# Tuning a nanobody against an HxlR-family regulator

The target is an HxlR-family transcriptional regulator from Dyella, possibly a single domain of it.

Target sequence: MIQDEATTYVCPVELALQAIVGKWKPAILWELTAGARRFSELQSALPGIAHKVLSQQLAQLQRDGMVMRSEPASDAPPGYMLTLLGGTLRPALDALAQWGKAHGDRVSANAQEMNRHR

The site combines helical surface with neighbouring strand and loop residues, and the binder is a nanobody.

Starting sequence: QVQLQESGGGLVQAGGSLRLSCAASGYSVSKLDTGWYRQAPGKEREFVAAIFSSGSTHYADSVKGRFTISRDNAKNTVYLQMNSLKPEDTAVYYCAADLEEDGETTMYWGQGTQVTVSS

Numbering runs sequentially along each chain and follows no antibody scheme. At the start, the binder's framework residues Y37 and F47 meet the target's helical L84. CDR2 covers target L84, L85 and T88, while CDR3 reaches L84, loop residue T83 and strand residue M68. All structures and binding effects here are predicted by computation, and none is measured. Each trial alters the template, meaning the best design so far.

## The helical patch and its neighbouring loop

What happens when the binder takes F52Y and A96V together? F52 in CDR2 rests against target L84, L85 and T88, while A96 in CDR3 only grazes L84. The modelled interface deteriorates sharply, and no reliable pose emerges. The added hydroxyl or the bulkier valine may crowd the patch, but their effects cannot be separated.

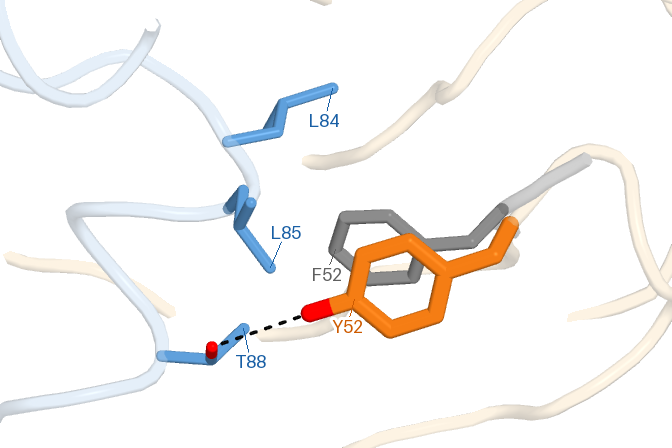
F52Y beside target L84, L85 and T88, with the old side chain gray, the new one orange and target residues blue. The close-ups each come from a single predicted structure, whose polar contacts are dashed; some don't hold up in repeat predictions, and the text doesn't count them.

What does E100F do in CDR3, where the glutamate has no lasting contact with the target? Computed binding goes up, and E100F enters the template. The phenylalanine lies against target R63, D64 and G65, and binder D33 gains a contact with L84. The ring probably extends the interface by covering surface that glutamate leaves open.

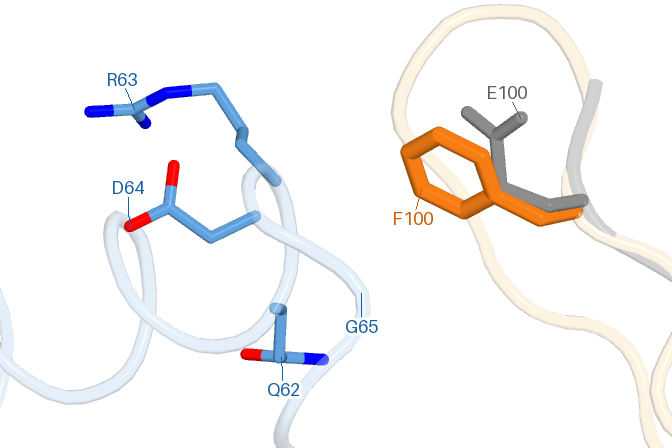
E100F with target Q62, R63, D64 and G65.

How does the design respond to D33V with D98H? Both aspartates, in CDR1 and CDR3 respectively, touch target L84, and D98 also hydrogen-bonds to its backbone. The pair badly underperforms the template in silico and cannot be placed with confidence. Losing that hydrogen bond is one possible cause, though either substitution could be responsible.

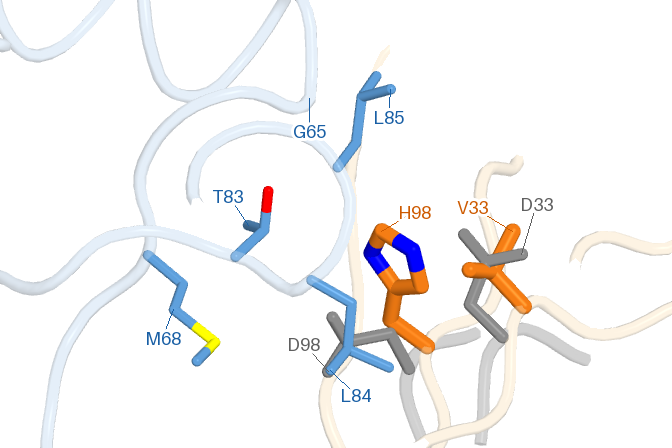
D98H and D33V with target G65, M68, T83, L84 and L85.

And if G35Q is paired with D98I? G35 in CDR1 scarcely reaches target L84, the residue whose backbone binder D98 engages. Computed binding falls steeply, leaving no dependable pose. Isoleucine's side chain cannot hydrogen-bond, and glutamine may not fit where glycine sits, so both are suspects.

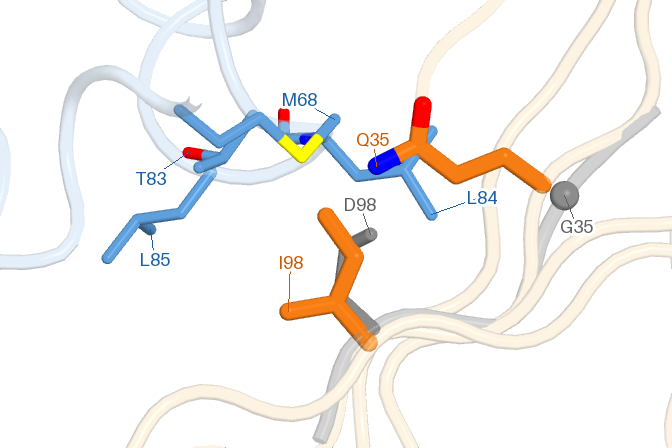
D98I and G35Q, laid onto the earlier design's pose, with target M68, T83, L84 and L85.

What follows from F52H, which changes the binder's ring over target L84, L85 and T88? The modelled interface deteriorates greatly. Histidine keeps L85 and T88 but loses L84, and the pose shifts. Binder Y37 gains a hydrogen bond to the backbone of target L82, while binder F100 leaves G65 and T105 leaves M68 and T83. A smaller, more polar ring seems a poor partner for the leucines.

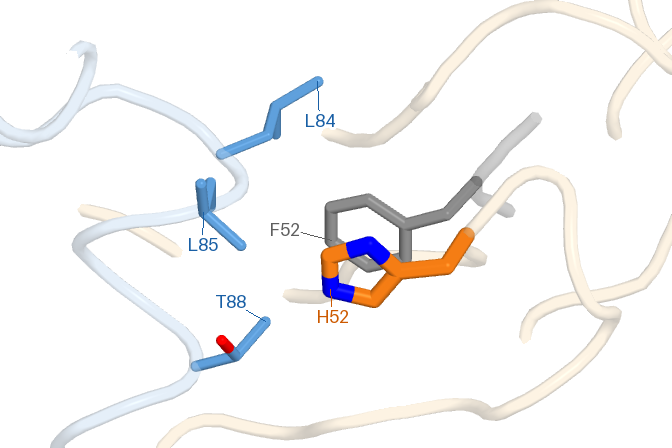
F52H with target L84, L85 and T88.

What does D33V do alone, replacing the CDR1 aspartate that touches target L84? Computed binding goes far down, with no trustworthy pose. This substitution is thus enough for a large loss without D98H. Although its neighbour is a leucine, the position may need aspartate's charge or shape.

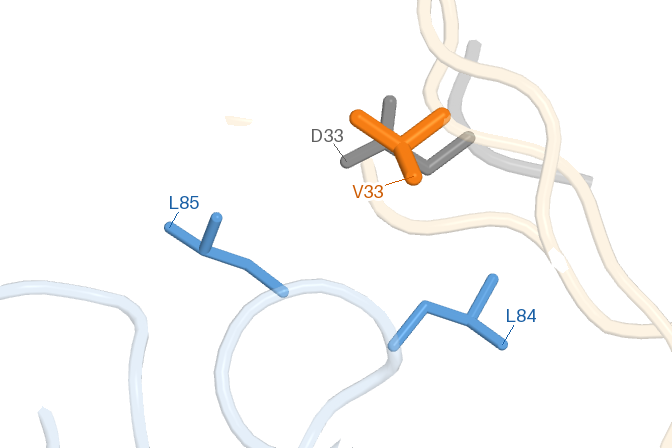
D33V with target L84 and L85.

How do T34V in CDR1 and A96P in CDR3 fare, when both original residues merely brush target L84? Together they outperform the template in silico, and both are carried forward. The new side chains remain marginal to L84, and binder D33 loses its contact there, so contacts do not explain the gain. One or both may help to steady the binder's loops.

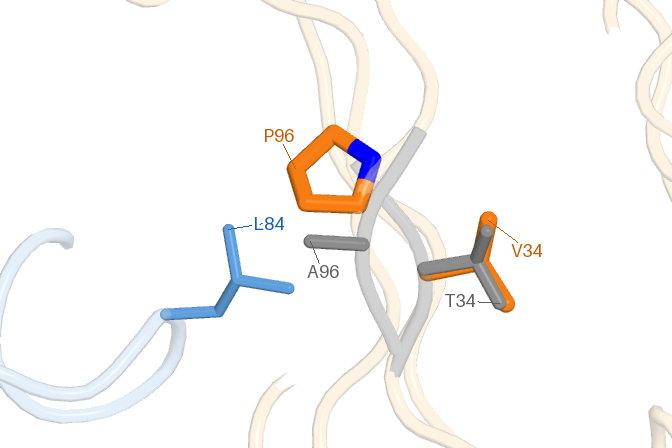
T34V and A96P with target L84.

## Across the CDR2 and CDR3 contacts

What comes of T105I, at a CDR3 threonine lying against target M68 and T83? Computed binding goes down. Isoleucine keeps both contacts and adds target G65, but binder F100 loses R63. The larger side chain may disturb the nearby ring, or the threonine hydroxyl may be missed.

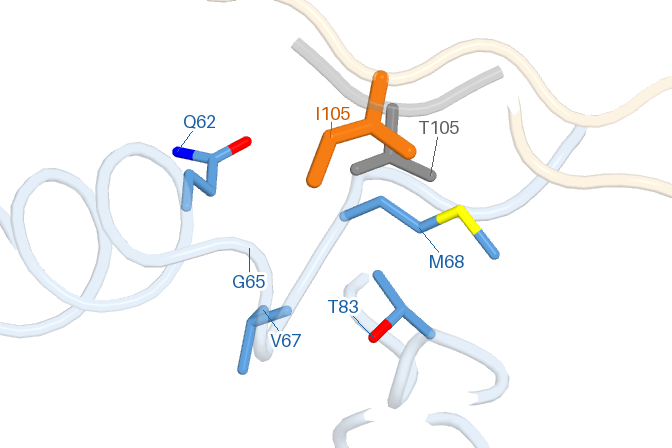
T105I with target Q62, G65, V67, M68 and T83.

How does F52W affect the binder's fit over target L84, L85 and T88, all touched by the phenylalanine? The variant underperforms in silico. Tryptophan retains those contacts, and binder M107 gains one with L84, so no lost contact accounts for the result. Perhaps the larger ring fits less comfortably.

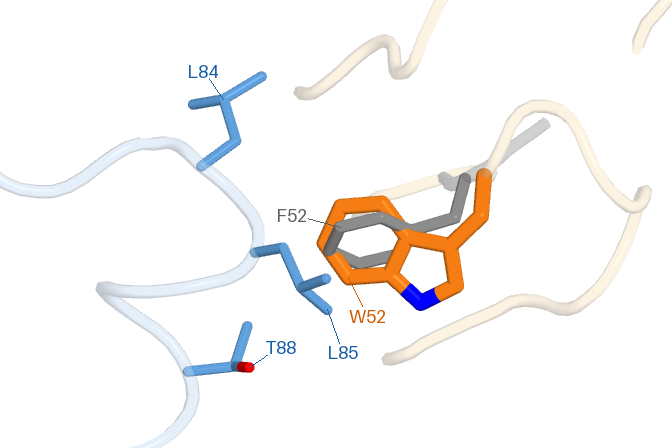
F52W with target L84, L85 and T88.

What if F100E returns glutamate to CDR3, where the ring now meets target R63 and G65? The modelled interface deteriorates, so F100 stays. Glutamate again finds no stable partner, supporting the idea that the ring contributes by covering this edge of the site.

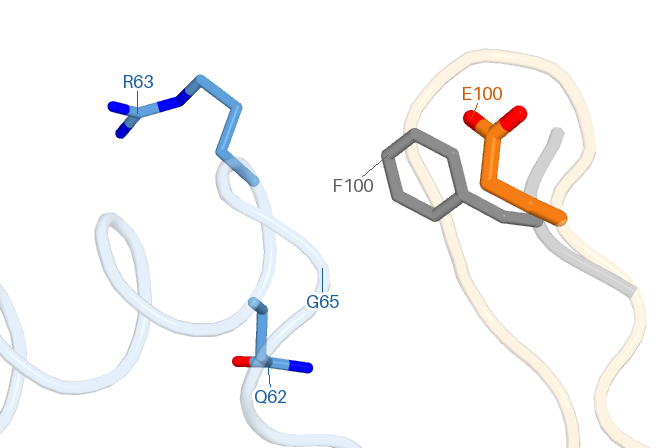
F100E with target Q62, R63 and G65.

Does H58N matter, given that this CDR2 histidine leans on target T88? Computed binding is essentially unchanged, and the template keeps histidine. Asparagine touches T88 too, suggesting that this contact does not require a ring.

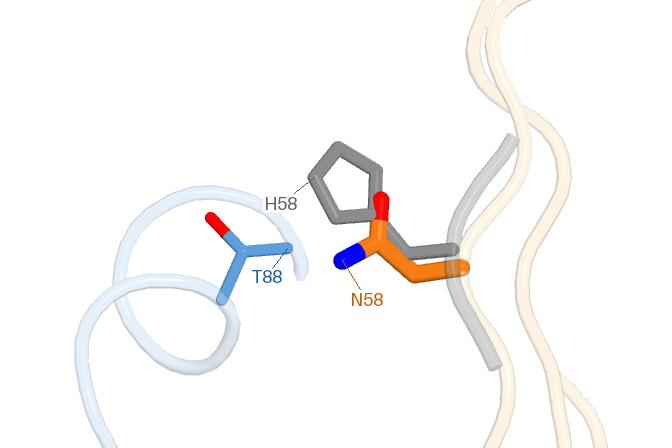
H58N with target T88.

What is the effect of D98I with G103Q, both in CDR3? D98 hydrogen-bonds to the backbone of target L84, and G103 only skims Q62 and R63. Computed binding drops a long way. Isoleucine touches target M68, T83 and L84 without the hydrogen bond, and glutamine meets R63. The extra packing probably cannot replace the polar anchor, although G103Q may share the blame.

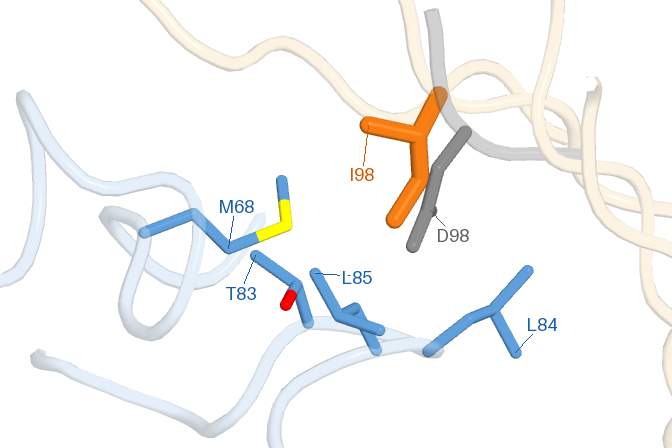
D98I with target M68, T83, L84 and L85.

## CDR1 and the strand-facing side of CDR3

What does S28T change, at a CDR1 serine with no persistent target contact? The modelled interface holds about level, and serine is retained. Threonine makes no steady contact either, so its extra methyl group presumably has little to act on.

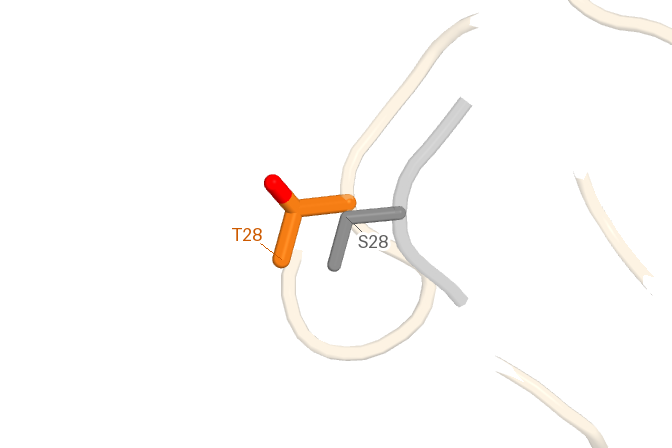
S28T, with no target residue close enough to be drawn.

How does T105N play out where the binder's threonine meets target M68 and T83? It underperforms the template in silico. Asparagine touches the same residues, leaving the loss unexplained by contacts. Since isoleucine also falls short, threonine's combination of compact branching and a hydroxyl may be what suits this spot.

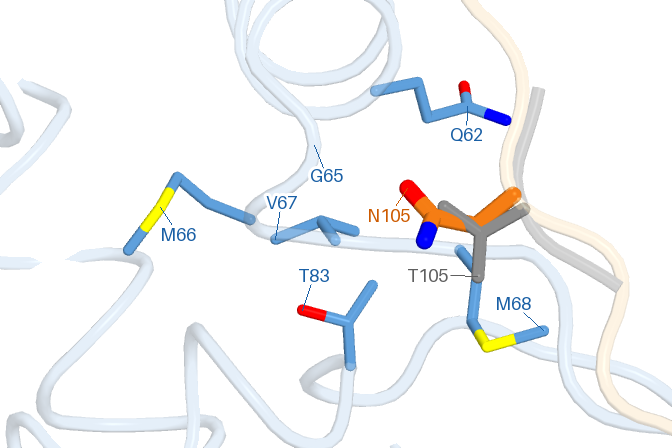
T105N with target Q62, G65, M66, V67, M68 and T83.

What about M107R, at the CDR3 methionine that sits against target M68? The modelled interface improves, and the template takes the arginine. It still packs against M68, with no new hydrogen bond or salt bridge to explain the gain. Its long stem may preserve the packing while its charged tip is better suited to solvent.

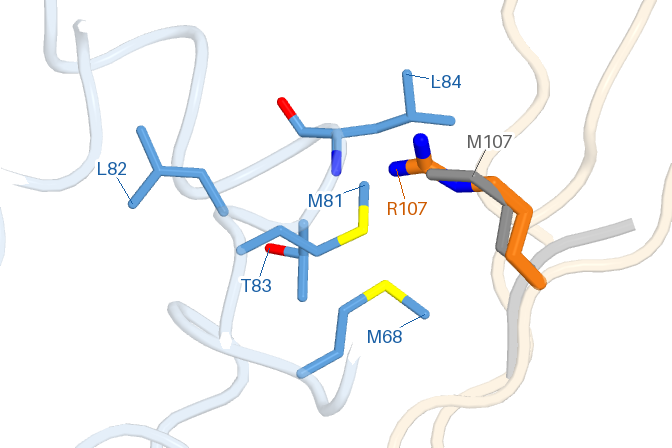
M107R with target M68, M81, L82, T83 and L84.

Where does D33L lead, with the binder's aspartate again touching target L84 in this template? Computed binding goes down sharply, even though leucine reaches both L84 and L85. Taken with D33V, this suggests that a small polar or charged residue here matters more than added hydrophobic contact.

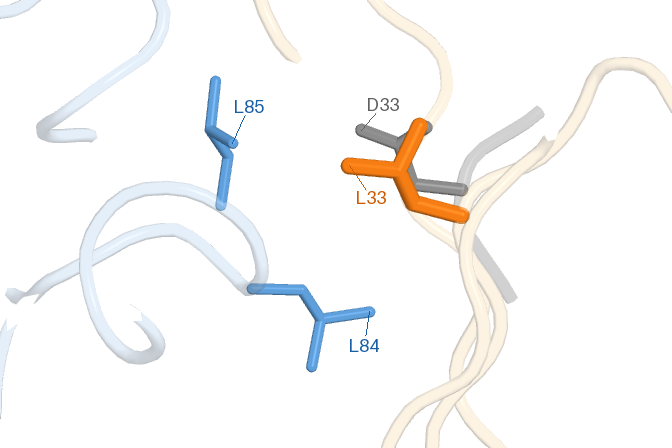
D33L with target L84 and L85.

What results from V34Y, at a CDR1 valine on the fringe of target L84? The variant roughly matches the template in silico, and valine stays. Tyrosine hardly reaches L84 either, so this side chain probably points away from the interface.

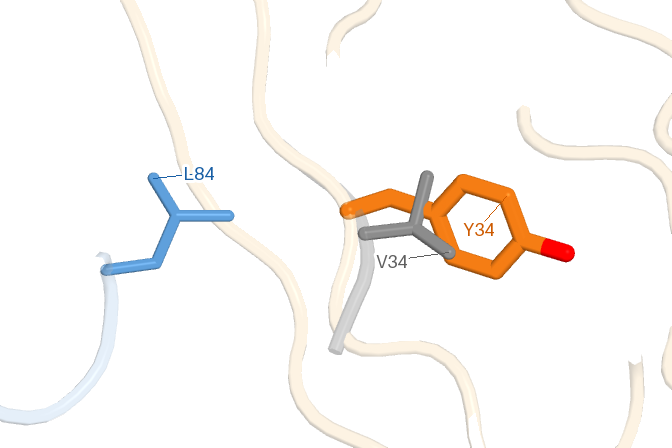
V34Y with target L84.

## The interface as a whole

The best design carries T34V, A96P, E100F and M107R. It far outperforms the starting nanobody in silico, and its interface is predicted with confidence.

Final sequence: QVQLQESGGGLVQAGGSLRLSCAASGYSVSKLDVGWYRQAPGKEREFVAAIFSSGSTHYADSVKGRFTISRDNAKNTVYLQMNSLKPEDTAVYYCPADLFEDGETTRYWGQGTQVTVSS

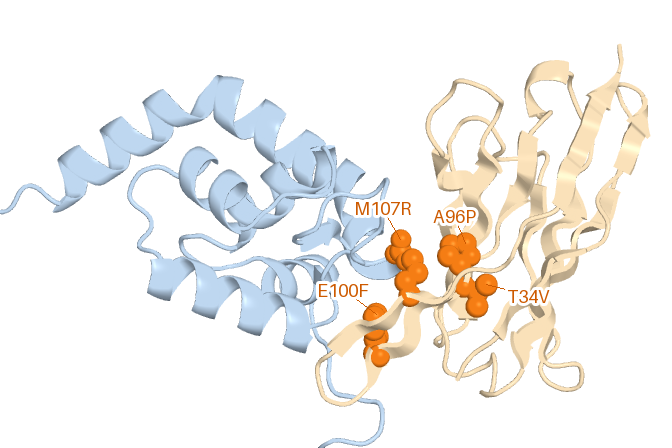
The final complex, with the target pale blue, the binder pale orange and side chains that differ from the start as orange spheres.

The predictions favor a binder that surrounds target L84 with D33, Y37, F52 and D98. At binder position 52 they prefer phenylalanine, spanning target L84, L85 and T88, to histidine or tryptophan. They favor aspartate at 33, and apparently at 98 for its hydrogen bond to the target backbone, although D98 is never changed alone.

Around that centre, the predictions favor an aromatic ring at binder position 100 over target G65, threonine at 105 against M68 and T83, and arginine at 107 beside M68. Binder V34 and P96 are supported as a pair, while positions 28, 34 and 58 each tolerate an alternative. The changes to avoid are hydrophobic replacements for the two aspartates, glutamate at 100, and isoleucine or asparagine at 105. On this target, touching more residues does not by itself raise computed binding.